The target was an Mce-associated membrane protein from Micromonosporaceae.

Target sequence: MDRRTGVVGLATALVIALAGCSSKEGNGGTPSNSVVPAPSPSASLPLSVAAERDALVAYRGMWSAFVEAGKTSDPDAPDLRKYASDNALKLIVRSLYTDRDQGKVTKGPLRLDPKATESKPPDVPTEVKILDCVDSTNWLEYKKSGELWDKEPGSKHRTTATVKLTDGVWKVSSFILEGGATC

Starting minibinder: MKLELPKVDVETDDLDELSSDFEQFLKYAPYIEEFTLEEREEFQEFVLDLFIAIDRFNKKVIENGESEEAKRIASEMLRVLSDFFRKYIRFR

All structures and binding outcomes here were computed, and none was measured in an experiment.

The first round put glutamine in place of the binder's Glu23 and glutamate in place of Phe25. Predicted affinity fell sharply relative to the parent sequence, meaning the best design so far. Neither helix 1 residue had steadily touched the target, yet the variant could not be placed with confidence. Swapping an aromatic ring for a charge may have disturbed the binder's own fold.

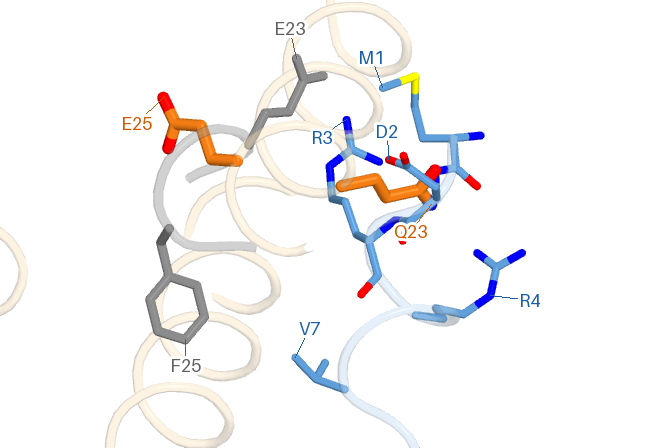
Glu23 to glutamine and Phe25 to glutamate, overlaid on the parent pose, with old side chains gray, new ones orange and target residues, including Met1, Arg3 and Arg4, blue. Here and below, any dashes link polar atoms that lie close in one sampled model; the description keeps to bonds found in a majority of the models.

With aspartate in place of Ile73 and valine in place of Arg92, modelled binding underperformed the parent sequence. Ile73 had no stable target contact, but the terminal Arg92 had formed a salt bridge with target Glu141 and hydrogen bonds to the target backbone at Trp139 and Glu152. Valine's side chain could supply neither, and no reliable pose emerged.

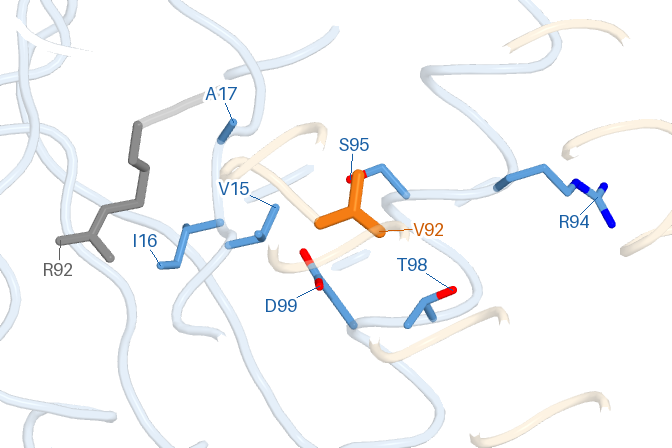
Arg92 to valine, overlaid on the parent pose, with target residues including Arg94, Ser95 and Asp99.

Next came aspartate in place of Glu41 and valine in place of Arg86. Versus the parent sequence, this was predicted to be the weaker binder. Glu41 had rested against target Ile176, while Arg86 had hydrogen-bonded to target Gln102. The shorter replacements may have fallen out of reach, though the pose was too uncertain to tell.

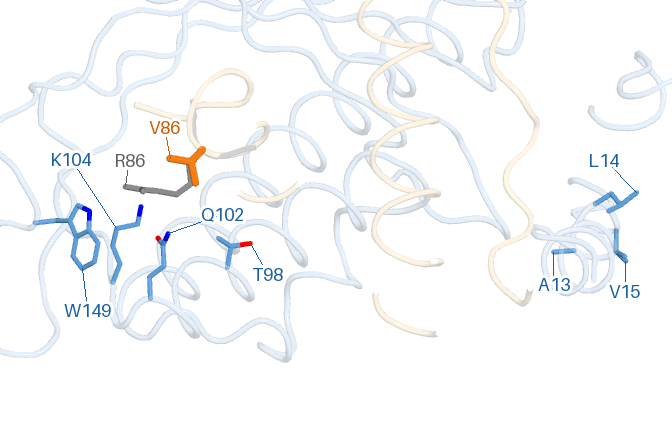
Arg86 to valine, with target residues including Thr98, Gln102 and Lys104.

For alanine in place of Leu37 and tyrosine in place of Lys87, the computed call was that binding went down. Leu37, on helix 2, had covered target Thr160 and Ile176, a surface that alanine's lone methyl group would struggle to span. Lys87 had no consistent partner on the target, and the variant found no convincing placement.

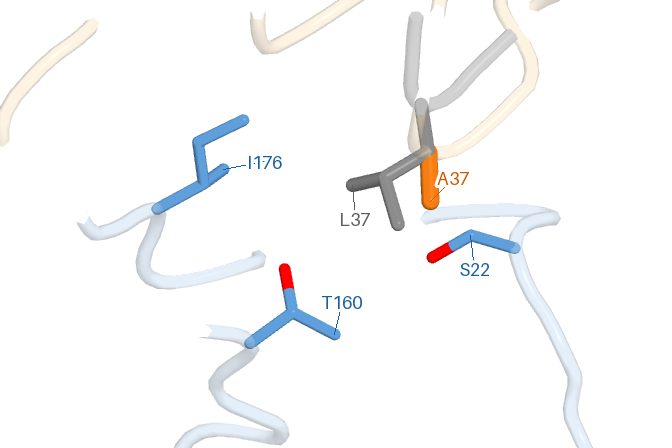
Leu37 to alanine, with target Ser22, Thr160 and Ile176.

Grafting on methionine in place of Ile89 and proline in place of Phe91 greatly improved the predicted grip, and this became the parent sequence. In the binder's tail loop, proline kept phenylalanine's contacts with target Trp63, Phe66, Trp139, Phe175 and Leu177, while position 89 only grazed target Leu91 before and after. The pose shifted, bringing binder Leu48 onto target Asn87 and binder Arg86 into a salt bridge with target Glu141. Proline's compact ring may have suited the aromatic pocket and stiffened the tail, but neither substitution was tested alone.

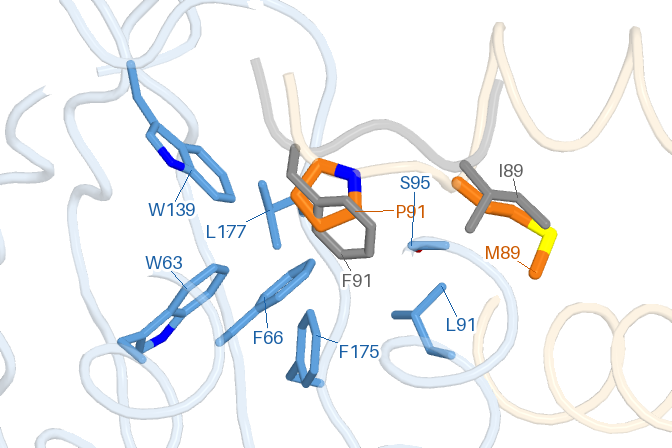
Phe91 to proline and Ile89 to methionine, with target residues including Trp63, Phe66, Trp139 and Phe175.

Round six tried methionine in place of Arg90 and glutamine in place of Arg92. Expected affinity fell relative to the parent sequence. Arg90 had paired with target Asp99, and Arg92 with target Glu141 and Asp150. Methionine found hydrophobic company in target Phe66, Leu91 and Phe175, and glutamine made hydrogen bonds through its backbone, but these apparently did not repay the lost salt bridges.

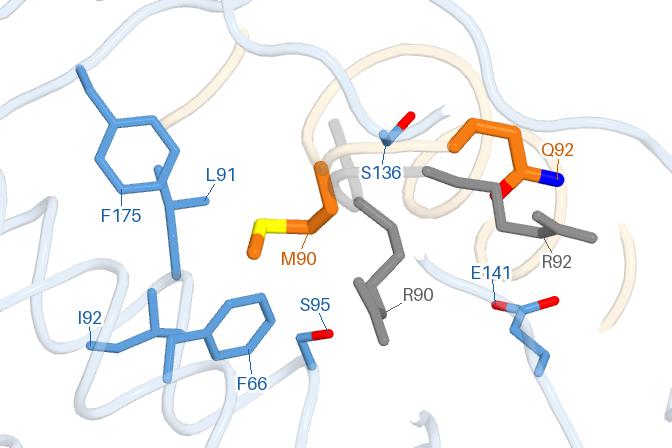
Arg90 to methionine and Arg92 to glutamine, with target residues including Phe66, Ser136 and Glu141.

With phenylalanine in place of Asp55 and tyrosine in place of Pro91, computed binding fell far short of the parent sequence. In a shifted pose, position 55 traded its salt bridge with target Arg94 for packing against target Tyr97, Thr98 and Asp101. Tyrosine still met target Trp63 and Phe66 but missed Trp139, Phe175 and Leu177, suggesting a poorer fit to the pocket.

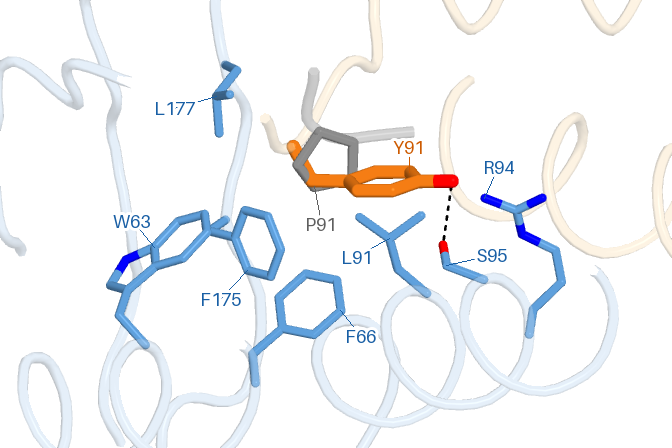
Pro91 to tyrosine, with target residues including Trp63, Phe66 and Ser95.

Tyrosine in place of Phe85 and lysine in place of Arg90 gave what was predicted to be a much weaker binder. Tyrosine kept the packing against target Leu91, Arg94 and Ser95 and added hydrogen bonds to the target backbone. Lysine held target Asp99 and also reached Glu141 and Thr106. Binder Leu48 and Ile52 slipped off target Asn87 and Lys90, respectively, but the contacts did not readily explain so large a drop.

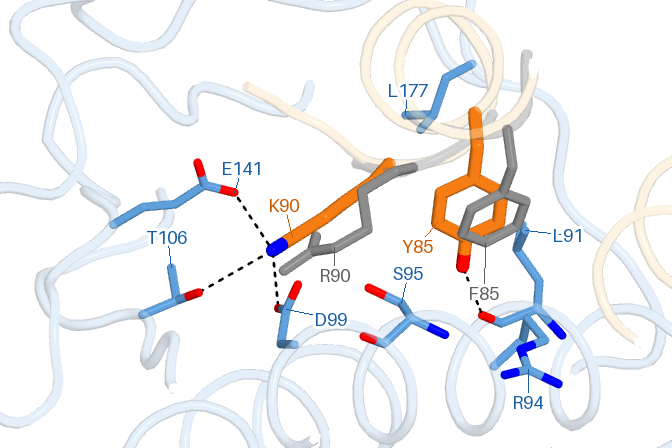
Phe85 to tyrosine and Arg90 to lysine, with target residues including Leu91, Ser95, Asp99 and Glu141.

The prediction for tyrosine in place of Glu45 and phenylalanine in place of Tyr88 was that binding went steeply down. Position 45 stayed against target Asn87 and added Ser174, while position 88 remained at the fringe of the interface. The binder's Arg92 lost its backbone hydrogen bond to target His157. A bulky ring may have been a poor replacement for glutamate beside the polar target Asn87.

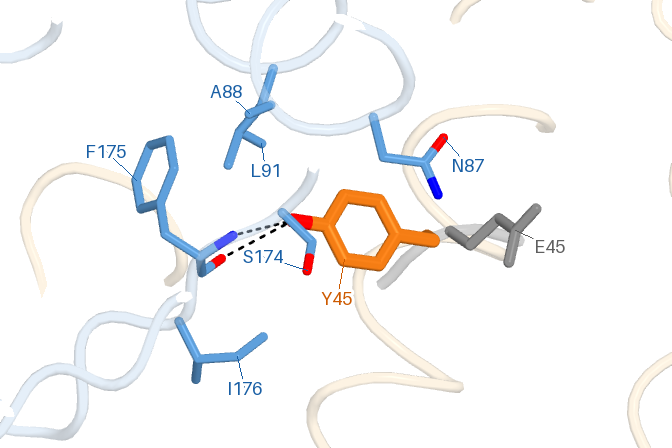
Glu45 to tyrosine, with target residues including Asn87 and Ser174.

Putting threonine in place of Gln24 and glycine in place of Arg90 greatly loosened the modelled grip. Position 24 made no lasting contact in either form. Glycine gave up the salt bridge to target Asp99 and the packing on Ser95, and probably made the tail floppier, even though binder Pro91 gained backbone hydrogen bonds.

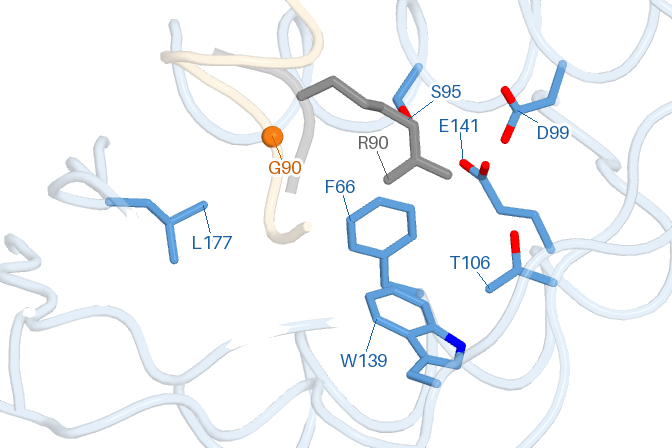
Arg90 to glycine, with target residues including Ser95, Asp99 and Leu177.

Round eleven used lysine in place of Gln44 and leucine in place of Arg90. Predicted affinity dropped far below that of the parent sequence. Gln44 had only brushed target Leu91, Phe175 and Ile176, and leucine had no charge to offer target Asp99. Without a dependable pose, the missing salt bridge was only a plausible explanation.

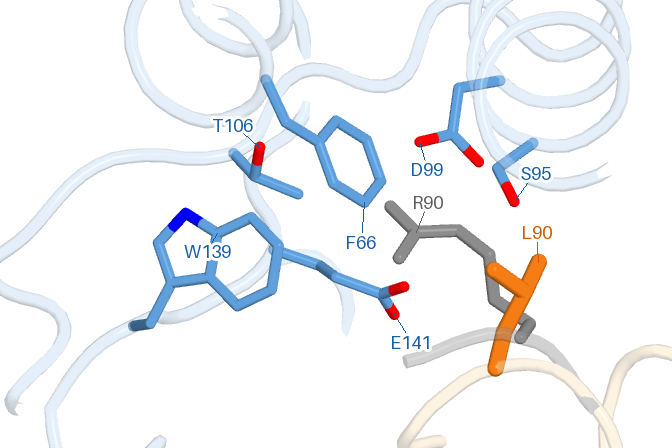
Arg90 to leucine, overlaid on the parent pose, with target residues including Ser95, Asp99 and Glu141.

With methionine in place of Glu41 and lysine in place of Arg90, modelled binding outperformed the parent sequence, and both were carried forward. Position 41 exchanged a hydrogen bond to target Ser174 for hydrophobic packing on Ile176. The new lysine bridged to target Glu141 as well as Asp99, despite the like charge of target Lys104 nearby. Helix 2 also gained contacts with target Glu178, Leu91 and Asn87. The same lysine had fared badly alongside Tyr85, so its companion substitution evidently mattered.

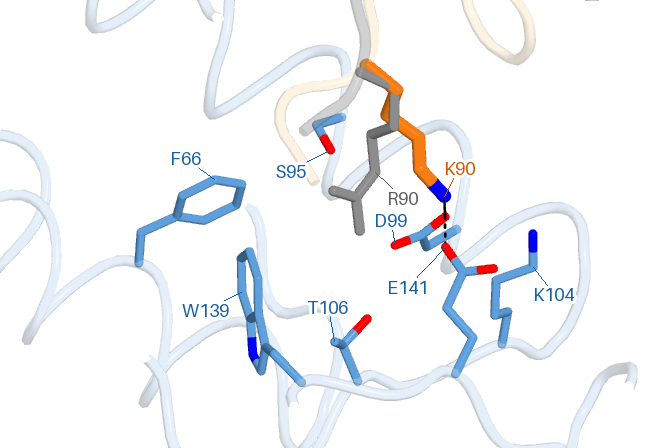
Arg90 to lysine, with target residues including Asp99, Lys104 and Glu141.

Isoleucine went in place of both Ser19 and Met89 in round thirteen. Versus the new parent sequence, this was expected to be the weaker binder. Position 19 stayed clear of steady contact, while Ile89 pressed on target Leu91, which methionine had only skimmed. The pose moved, however, and binder Gln44 lost its hold on target Leu91 and the Phe175 backbone, perhaps outweighing the local gain.

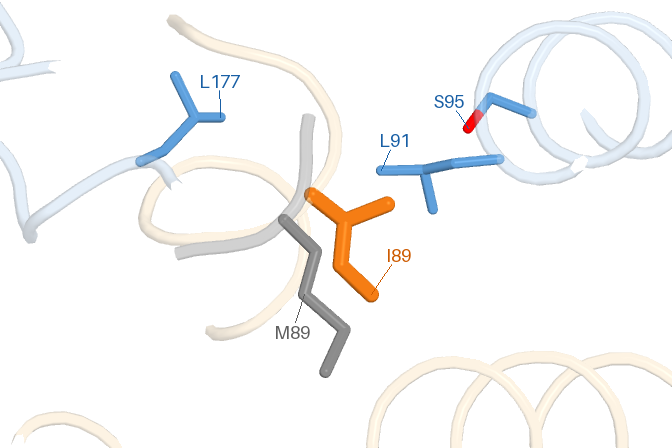
Met89 to isoleucine, with the parent overlaid on the new pose beside target Leu91, Ser95 and Leu177.

For threonine in place of Ser82 and isoleucine in place of Met89, computed binding was down by a wide margin. Position 82 had no regular target contact either way, and position 89 touched only lightly. Again the pose shifted, separating binder Leu37, Met41 and Gln44 from target Glu178, Ile176 and Leu91, respectively. Isoleucine branches close to the backbone, which may have changed how helix 3 settled.

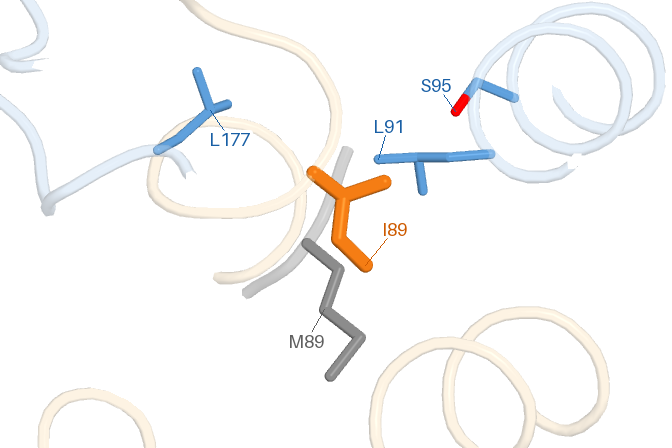
Met89 to isoleucine, with target Leu91, Ser95 and Leu177.

Introducing valine in place of Met41 and arginine in place of Glu45 loosened the predicted grip. Valine still touched target Ile176, and arginine lay against target Asn87, though without glutamate's hydrogen bond. Binder Gln44 also lost its bond to the backbone of target Phe175. These losses may have counted for more than a regained salt bridge between binder Arg92 and target Asp150.

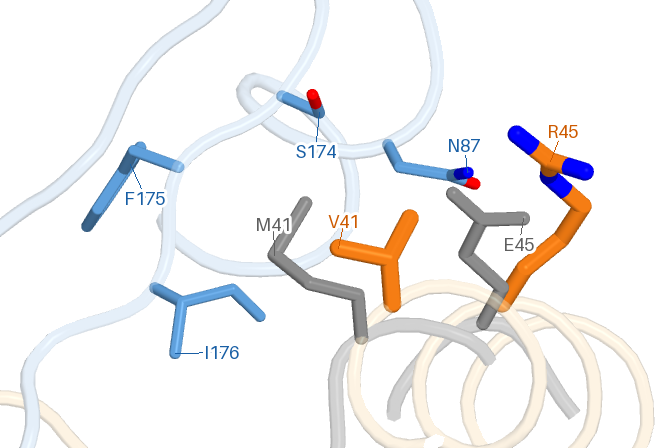
Met41 to valine and Glu45 to arginine, with target Asn87, Ser174, Phe175 and Ile176.

With isoleucine in place of both Glu45 and Phe85, modelled affinity fell heavily relative to the parent sequence. Ile45 could lean on target Asn87 but could not hydrogen-bond to it. Ile85 lost the ring's contacts with target Leu91, Arg94 and Ser95 altogether. The binder repositioned, and fresh contacts with target Arg94 and Thr98 seemingly did not compensate.

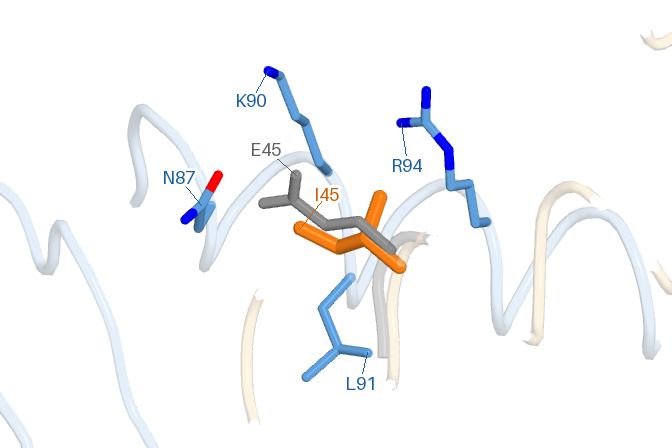
Glu45 to isoleucine, with the parent overlaid on the new pose beside target Asn87, Lys90, Leu91 and Arg94.

Round seventeen put tryptophan in place of Glu45 and asparagine in place of Arg92. Predicted binding badly underperformed the parent sequence. In a shifted pose, tryptophan kept a hydrogen bond to target Asn87, while asparagine bonded to the target backbone at Glu152 and Pro153. Arginine's salt bridge to target Glu141 was gone, as was binder Gln44's bond to target Phe175, and either loss could have contributed.

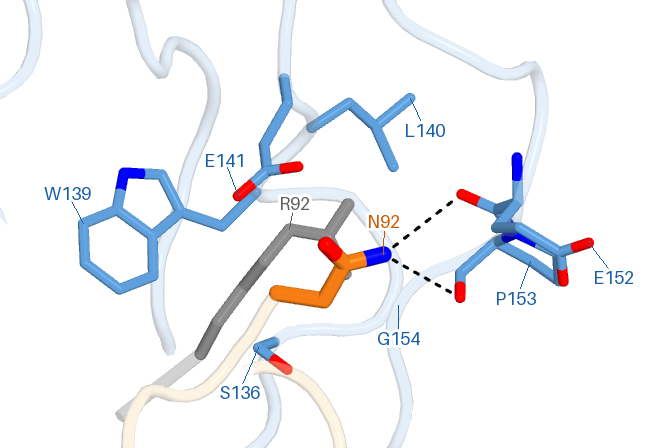
Arg92 to asparagine, with target residues including Glu141, Glu152 and Pro153.

The best design overall came from round twelve. It carried Met41, Met89, Lys90 and Pro91, had a confidently modelled interface, and ranked far above the start in predicted binding.

Its sequence: MKLELPKVDVETDDLDELSSDFEQFLKYAPYIEEFTLEERMEFQEFVLDLFIAIDRFNKKVIENGESEEAKRIASEMLRVLSDFFRKYMKPR

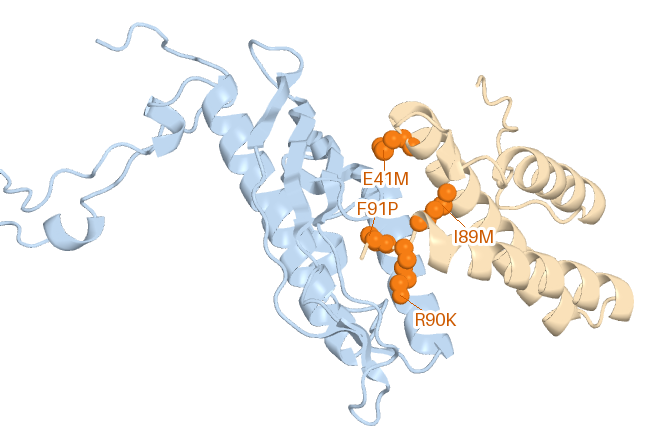
The whole final complex, with the target pale blue, the binder pale orange and side chains that differ from the start as orange spheres.

The predictions favored a binder tail with a compact nonpolar residue between two positive charges. Binder Pro91 sat against target Phe66, Leu91, Phe175 and Leu177, while binder Lys90 and Arg92 served the acidic patch formed by target Asp99 and Glu141. Just before the tail, the preferred designs had methionine at 89 and phenylalanine at 85, the latter lying across target Leu91, Arg94 and Ser95.

Along helix 2, the predictions favored hydrophobic side chains at 37 and 41 to cover target Ile176, then Gln44 and Glu45 to hydrogen-bond with the target's Phe175 backbone and Asn87. Farther on, binder Leu48, Phe51 and Ile52 packed along the target helix bearing Lys90 and Arg94, whose charges were met by binder Asp49 and Asp55.

Because substitutions came in pairs, each single-position preference remained an inference. The changes to avoid, by these predictions, were removing either tail charge, replacing Glu45 or Phe85, trimming Leu37 and returning isoleucine to 89. Extra contacts at one spot were a poor guide when helix 2 lost its footing elsewhere.